Mutational analysis of an antibody Fv designed against PduU

The target was the propanediol utilization protein PduU from Peptoniphilaceae.

Target sequence (residues cited without a prefix): MKKLKRTIQEGVPAKQITMLHLIASPDPVLYQKVLIDPKRALGIINMSPWEGAIIAADLADKAAPIEIKLVDRFKGVVFIQGDRDSVYTALDRVRRVFDSDYGYTVPSVTES

Starting Fv (heavy chain H:, light chain L:, each numbered sequentially): VH: EVQLVQSGAEVKKPGESLKISCKGSGYTFTHYMIGWVRQMPGKGLEWMGIIAPGYDYTRYSPSFQGQVTISADKSITTAYLQWSSLKASDTAMYYCAREDSHDGRGAFDLWGQGTLVTVSS VL: DIVMTQTPLSSPVTLGQPASISCRSSQSLQNFFGGNPLSWLQQRPGQPPRLLIYEASNRFSGVPDRFSGSGAGTDFTLKISRVEAEDVGVYYCMQPLQLQTTFGGGTKVEIK

Structure prediction before any mutation:
């Protein structure tokens, strides 16, 4: 089982990424607070426990040429933008590292 | 008992190395970040940096990058702050503090007692 | 960096009278979800800091109800409705919005 590095602890939420999603042509009207560029793909990461969002943003930024649009470390949300392939690469890197190194339950990257 | 217990006061000479500790107990160590805060005599609080022990992830204030090393040992639930070569200007009180970001709190809800470091020429 | 400016630097107060401390940030602290992650700390003489208020207005466990916080965006206030002898100390605001935390310069509350 790949969970040998994960510590199970009483009273702590399970480590999970709840969303890894790529929107190829985002509508900026839907995300006005974040100033979304409609010419670039949007990547969305959501997770629990929420402190992982800072680490996820750092990993995403190092994995591919993307721009961090939002990090809400208190709600576990990260928005990234870049070309479609860069966004996918960043999301997949986050997925793999959180699964292998941090013991998160992770979803597949989804696209719309 | 949920607490952070810091190592005792230090009196050192310039050029000496030092590693001070902050042991967390009564809570799940790897689920919180630990920050280090300096308070020079008669002065305010300065954020030095933070570690997420569950991710082996560390970040420093630009003012302290390269000046200190922050680390942790998860097996004994302890965070560390260390200098390779102390200066007289490092004389200060050093606090560790746990950051609780759960439920949107975003606050240092637990503080160590402080470690006084005196570096005299 | 987000600069936190506190006023006044010193607040001498007669026992039983109110005290009011202001904290202003160089940029809005409002997060994506409308929250304001601004904390107030108390440092009594010779003691470590302790948390009083989080998320601008939420009283931390064990903090007396004479302490209240308010504000949003760039302007925040801590009020002590009736100052007691044990309230002597230095009060700091801090913003944890970014990973790099910044503190206000402190406000000394003293009896006189």
């Amino acid at each position: 089982m790949k969970k040998l590095k994960r510590t199970i602890q009483e009273g702590v939420p399970a480590k999970q990424i709840t969303m890894l999603h790529l929107i190829a042509s985002p509508d900026p009207v839907l995300y006005q607070k974040v100033l979304i560029d409609p010419k670039r793909a949007l990547g969305i990461i959501n997770m629990s426990p929420w402190e992982g969002a800072i680490i996820a943003a750092d990993l995403a930024d190092k994995a591919a040429p993307i721009e961090i649009k939002l990090v809400d470390r208190f709600k576990g949300v990260v928005f990234i933008q870049g070309d479609r392939d860069s966004v996918y690469t960043a999301l997949d890197r986050v997925r793999r590292v959180f699964d292998s190194d941090y013991g998160y339950t992770v979803p597949s990257v989804t696209e719309s | 008992e949920v607490q952070l217990v810091q190592s005792g006061a230090e009196v050192k000479k310039p050029g000496e190395s030092l590693k001070i500790s902050c042991k967390g107990s009564g809570y799940t160590f790897t689920h919180y970040m630990i920050g280090w805060v300096r308070q020079m005599p008669g002065k305010g609080l300065e954020w030095m940096g933070i570690i997420a022990p569950g991710y082996d992830y560390t970040r420093y204030s630009p003012s302290f990058q390269g000046q200190v090393t922050i680390s942790a040992d998860k097996s004994i639930t302890t965070a560390y702050l260390q200098w390779s070569s102390l200066k007289a200007s490092d004389t200060a009180m050093y606090y560790c503090a746990r950051e609780d970001s759960h439920d949107g709190r975003g606050a240092f809800d637990l503080w160590g007692q402080g470690t006084l470091v005196t570096v005299s020429s | 960096d987000i600069v936190m400016t506190q006023t006044p630097l010193s607040s001498p107060v007669t026992l039983g009278q109110p005290a009011s401390i202001s904290c202003r940030s160089s940029q809005s602290l409002q997060n994506f979800f409308g929250g304001n992650p601004l904390s107030w700390l108390q440092q009594r003489p010779g003691q470590p800091p302790r948390l009083l208020i989080y998320e601008a207005s939420n009283r931390f466990s064990g903090v007396p109800d004479r302490f209240s916080g308010s504000g949003a965006g760039t302007d925040f206030t801590l009020k002590i409705s009736r100052v007691e002898a044990e309230d002597v100390g230095v009060y700091y605001c801090m913003q944890p919005l970014q990973l790099q935390t910044t503190f206000g310069g402190g406000t000394k509350v003293e009896i006189k």

All structures and binding effects described here were predicted by computation, and none was measured in the laboratory.

Mutant 1. Computationally, the Fv carrying H:G104A+L:N31S bound comparably to the starting design, which remained the baseline. H:G104 in CDR-H3 had only grazed W50 and F74, and alanine made no steady contact. In CDR-L1, serine kept a marginal contact with D72 but not K33. New contacts elsewhere with D72 and F74 brought no net advantage.

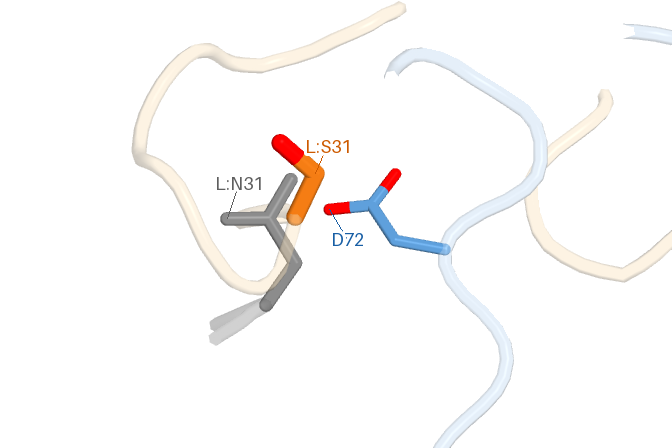
L:N31S beside D72, with the old side chain in gray, the new one in orange and the target in blue. These views use one predicted model apiece and draw its polar contacts as dashes; the description keeps to bonds found in a majority of the models.

Mutant 2. Scoring of H:H31F+H:Y55R placed its predicted binding far below the baseline. H:H31 had rested against V12, while H:Y55 in CDR-H2 had contacted E51, G52, I55, Y102 and Y104, hydrogen-bonding to the last. The mutant could not be placed reliably. Arginine probably suited this partly aromatic patch poorly, although either mutation could have contributed.

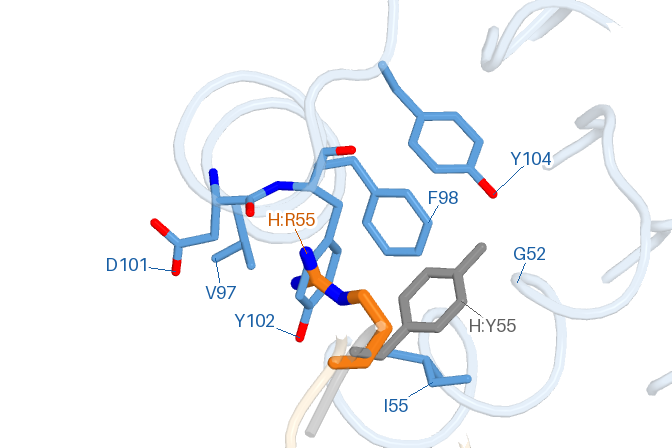
H:Y55R overlaid on the baseline pose, near G52, I55, Y102 and Y104.

Mutant 3. The computed verdict on H:T28V+H:Y55F was strongly detrimental. H:T28 in CDR-H1 had only brushed Q9, whereas phenylalanine removed the hydroxyl with which H:Y55 could bond to Y104. No dependable binding mode emerged, hinting that an aromatic ring alone was insufficient.

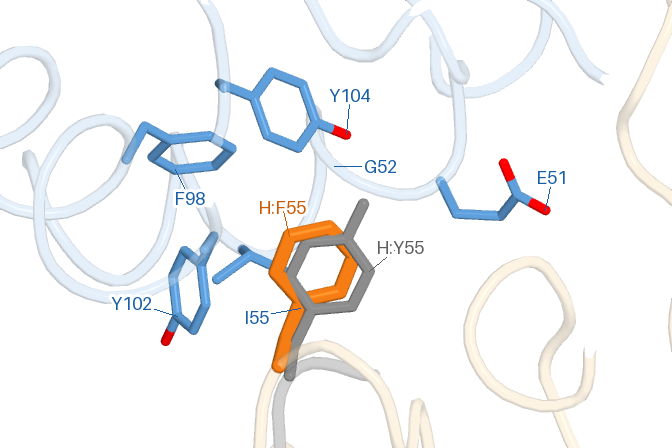
H:Y55F among E51, G52, I55, F98, Y102 and Y104.

Mutant 4. The Fv carrying H:D103T+L:G34R was predicted to bind far less favorably than the baseline. Both original residues were peripheral, H:D103 near W50 and L:G34 near K33, and the mutant's placement was uncertain. Arginine may have been repelled by K33 and K75, or CDR-L1 may have needed the flexibility of glycine.

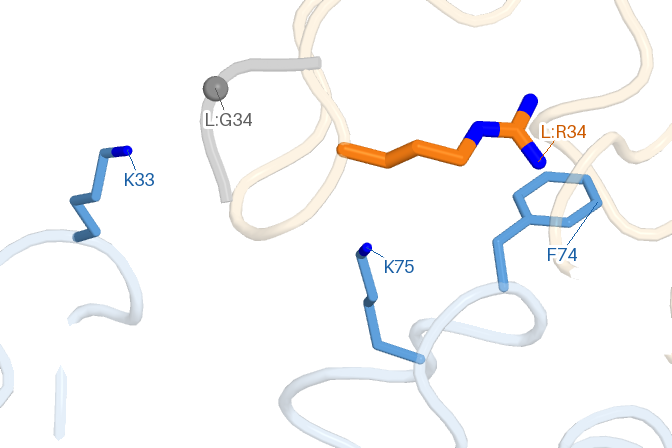
L:G34R overlaid on the baseline pose, near K33, F74 and K75.

Mutant 5. Modelling placed H:E99Y+H:G104D far below the baseline. Tyrosine removed the charge behind the salt bridge from H:E99 in CDR-H3 to R73, while aspartate added bulk and charge where glycine had skirted W50 and F74. Either could have accounted for the absence of a well-defined complex.

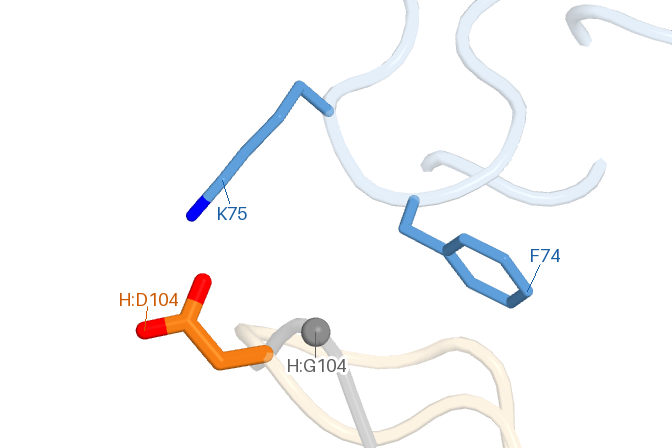
H:G104D overlaid on the baseline pose, beside F74 and K75.

Mutant 6. For H:Y55W+H:E99D, the predicted effect was severely detrimental. Tryptophan put a larger ring without a hydroxyl into the site around I55 and Y104, and aspartate shortened the acidic partner of R73. With no reliable pose to inspect, the two effects could not be separated.

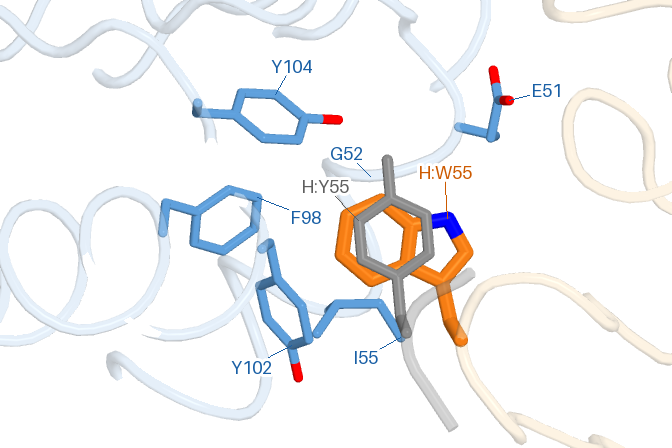
H:Y55W among E51, G52, I55, F98, Y102 and Y104.

Mutant 7. Computationally, the Fv carrying H:G106Y+L:L97I bound less favorably than the baseline. H:G106 had lain at the edge of F74, and L:L97 in CDR-L3 at the edge of R73 and F74. The mutant's orientation was unresolved, possibly because a tyrosine ring or a beta-branched side chain disturbed these loops.

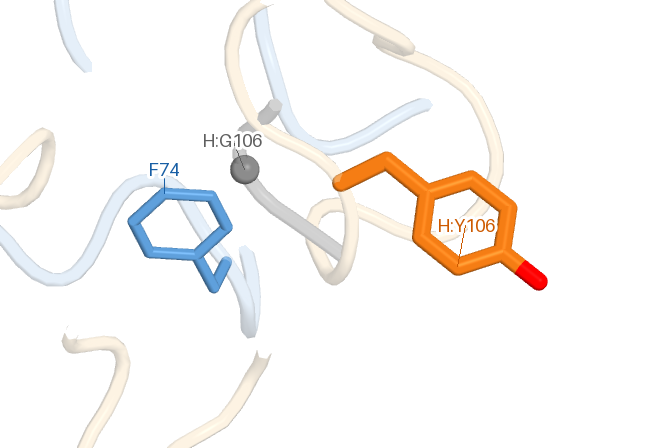
H:G106Y beside F74.

Mutant 8. Scoring of H:S101T+L:P37Y placed its predicted binding above the baseline, and both mutations were carried forward. These CDR-H3 and CDR-L1 positions packed against F74 before and after, and L:F32 gained a backbone hydrogen bond to D72. The added methyl group and aromatic ring may have covered F74 more fully, but neither was tested alone.

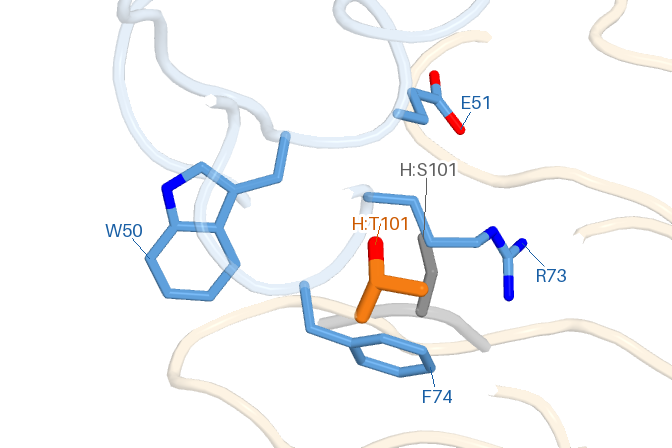
H:S101T near W50, E51, R73 and F74.

Mutant 9. The computed verdict on H:E99D+H:H102R was beneficial, and this mutant became the baseline. Aspartate preserved the salt bridge to R73. H:H102 had lain against V12 and P13, whereas arginine contacted P49 and paired with E51. H:M33 gained contact with I54, and H:R59 lost a salt bridge to D58. The tolerance of aspartate here pointed to tryptophan as the likelier liability in mutant 6.

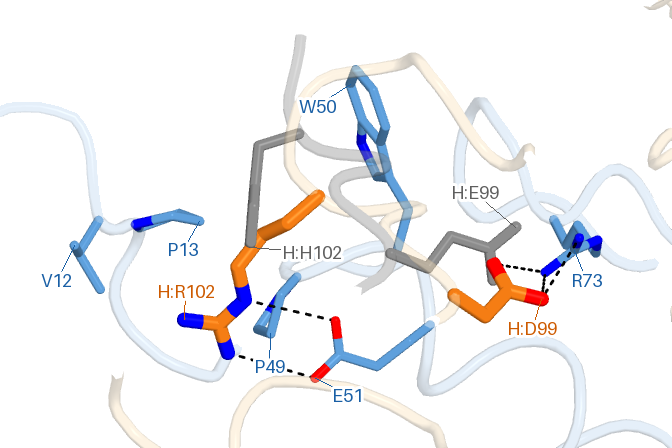
H:E99D+H:H102R with V12, P13, P49, E51 and R73.

Mutant 10. The Fv carrying H:R102Y+L:P96Q was predicted to bind less well than the baseline. Tyrosine lay against V12 and P13, giving up the E51 salt bridge. Glutamine in CDR-L3 kept proline's backbone hydrogen bond to R73 and its packing against F74, but L:F32 lost backbone bonds to K33 and D72. These losses apparently outweighed new polar contacts from H:R59 to D58 and L:Y37 to D72.

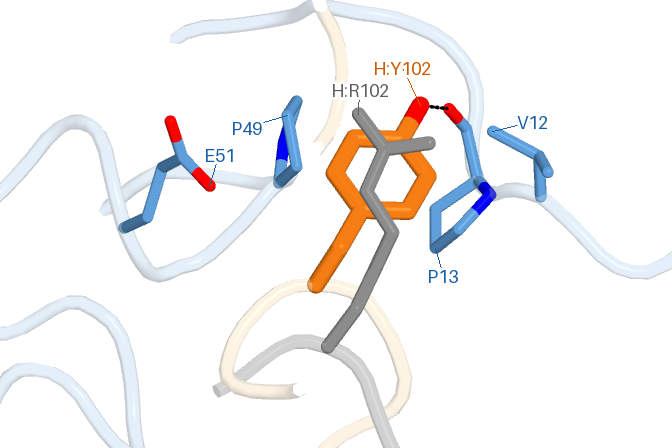
H:R102Y near V12, P13, P49 and E51.

Mutant 11. Modelling placed H:D99E+H:T101P below the baseline. The restored glutamate still paired with R73 and also packed against R73 and F74. Proline contacted E51 in place of threonine's hydrogen bond to R73 and packing against F74, and L:N31 and L:F32 lost bonds to D72. Proline's rigidity and lack of a hydrogen-bond donor were plausible causes, as was the longer acid.

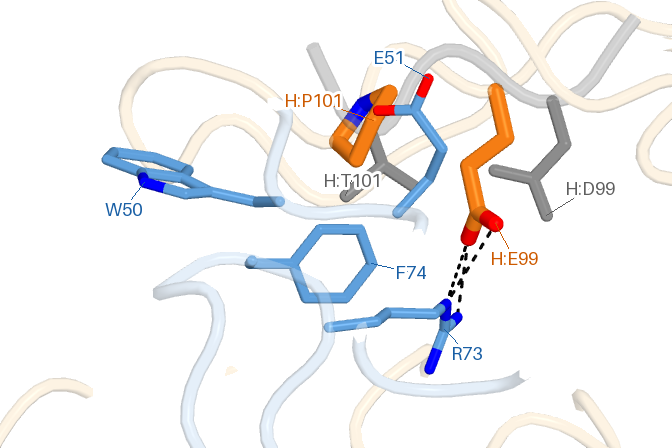
H:D99E+H:T101P near W50, E51, R73 and F74.

Mutant 12. For H:R59I+H:T101Q, the predicted effect was detrimental. Isoleucine in CDR-H2 packed against I54 and D58 where arginine had only grazed I54, but H:Y57 lost its own I54 contact. Glutamine lay against E51 and R73 without threonine's hydrogen bond or F74 contact. Together with mutant 11, this suggested that a small hydroxyl-bearing residue fitted best beside F74.

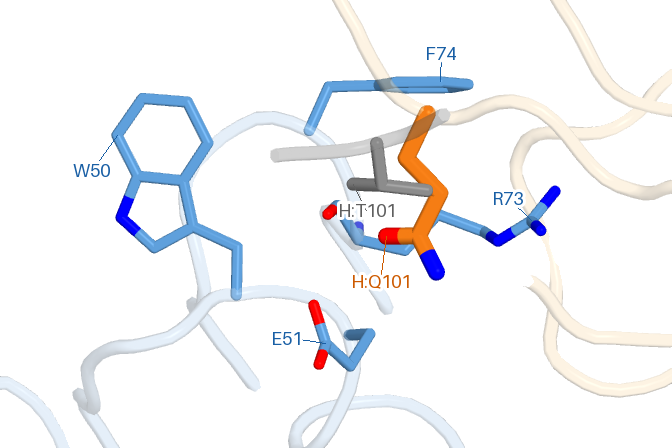
H:T101Q near W50, E51, R73 and F74.

Mutant 13. Computationally, the Fv carrying L:F32K+L:L99W bound far less favorably than the baseline. L:F32 had nestled among K33, V34, L70, D72 and F79, and L:L99 had rested on I54. No credible pose was obtained. Lysine probably suited the largely hydrophobic site poorly, and tryptophan may have been too bulky beside I54.

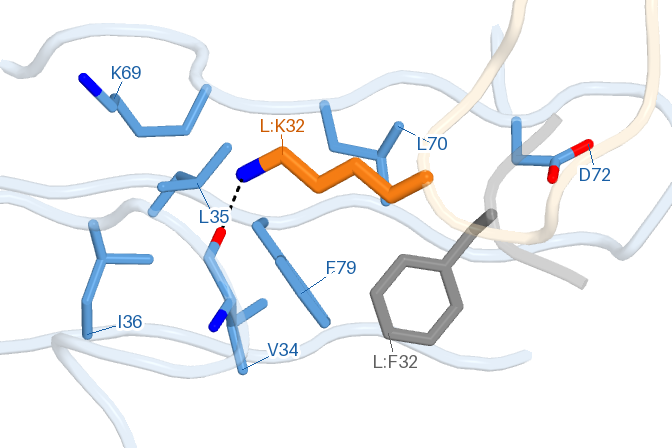
L:F32K among V34, L70, D72 and F79.

Mutant 14. Scoring of H:R102H+L:Q98K placed its predicted binding level with the baseline, which was retained. Histidine contacted V12 and P49 and replaced the E51 salt bridge with a hydrogen bond. Lysine, like L:Q98, only brushed R73. A polar contact with E51 thus seemed sufficient, and the gain in mutant 9 may have owed more to H:E99D.

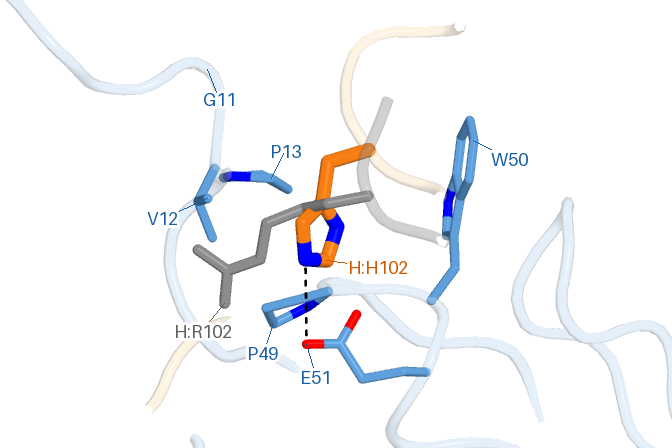
H:R102H near V12, P13, P49, W50 and E51.

Mutant 15. The computed verdict on L:Q30E+L:Y37D was beneficial, and both CDR-L1 mutations entered the baseline. L:Q30 had made no steady contact, whereas glutamate formed a salt bridge with K33. Aspartate gave up tyrosine's contact with F74, but H:R105 now packed there and paired with D72, from which L:N31 withdrew. The new charge pairs may explain the gain, with aspartate perhaps acting indirectly through H:R105.

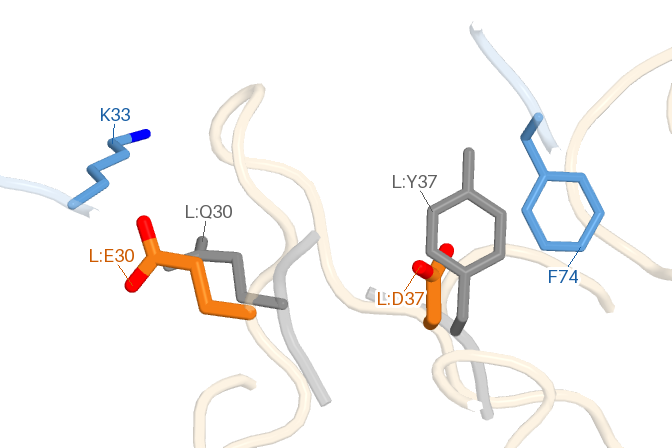
L:Q30E+L:Y37D with K33 and F74.

Mutant 16. The Fv carrying H:Y55I+H:A107F was predicted to bind far less well than the baseline. Isoleucine offered neither the ring nor the hydroxyl that H:Y55 had presented to Y102 and Y104. Phenylalanine may also have crowded F74, which the small H:A107 already touched. The complex could not be modelled with confidence.

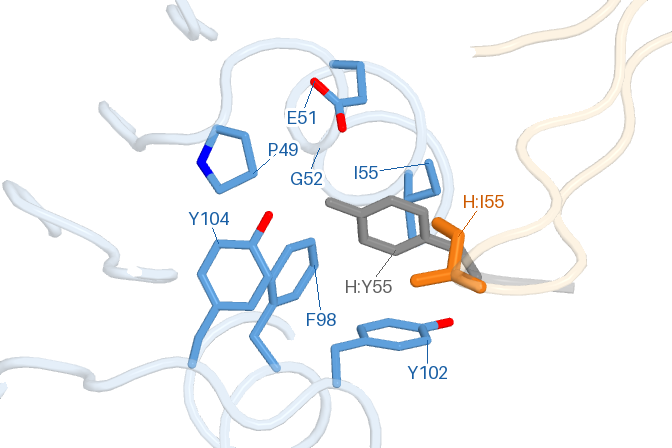
H:Y55I overlaid on the baseline pose, near G52, I55, Y102 and Y104.

Mutant 17. Modelling placed H:Y57H+H:D103S far below the baseline. Histidine in CDR-H2 kept contact with I55 and D58 and hydrogen-bonded to the latter, but lost I54. Neither H:D103 nor serine steadily touched the target, yet H:R105 lost both D72 and F74. The aspartate may have supported the CDR-H3 conformation, although reduced hydrophobic packing by histidine could also have been responsible.

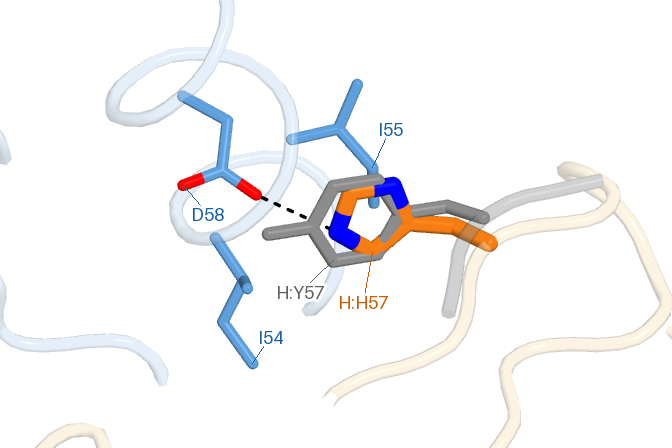
H:Y57H beside I54, I55 and D58.

The best design overall was mutant 15, which differed from the start by H:E99D+H:S101T+H:H102R+L:Q30E+L:P37D. Its interface was modelled confidently, and its predicted binding was far better than that of the starting Fv.

Final Fv: VH: EVQLVQSGAEVKKPGESLKISCKGSGYTFTHYMIGWVRQMPGKGLEWMGIIAPGYDYTRYSPSFQGQVTISADKSITTAYLQWSSLKASDTAMYYCARDDTRDGRGAFDLWGQGTLVTVSS VL: DIVMTQTPLSSPVTLGQPASISCRSSQSLENFFGGNDLSWLQQRPGQPPRLLIYEASNRFSGVPDRFSGSGAGTDFTLKISRVEAEDVGVYYCMQPLQLQTTFGGGTKVEIK

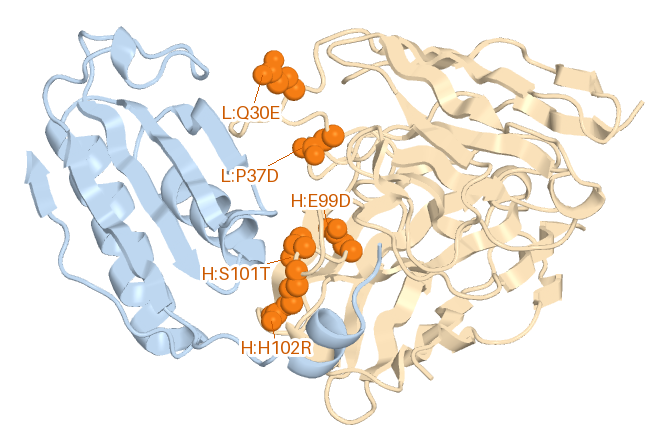
The final complex, with the target in pale blue, the Fv in pale orange and side chains differing from the start as orange spheres.

Because mutations came in pairs, preferences at individual positions remained inferences. The predictions favored aromatic residues at two sites: H:Y55 and H:Y57 on the helical surface around I54 and I55, with H:Y55 bonding to Y104, and L:F32 against V34, L70 and F79. Around R73 and F74, they favored a short acid at H:99, threonine at H:101 and compact residues at H:107 and L:96. Complementary polar groups completed the interface: glutamate at L:30 for K33, arginine at H:105 for D72, and arginine or histidine at H:102 for E51.

The predictions disfavored mutants that replaced H:Y55, even with another aromatic residue, or altered H:D103 despite its scant target contact. They also argued against positive charge at L:32 or L:34, removal of the acid facing R73, and bulky rings at H:106, H:107 or L:99.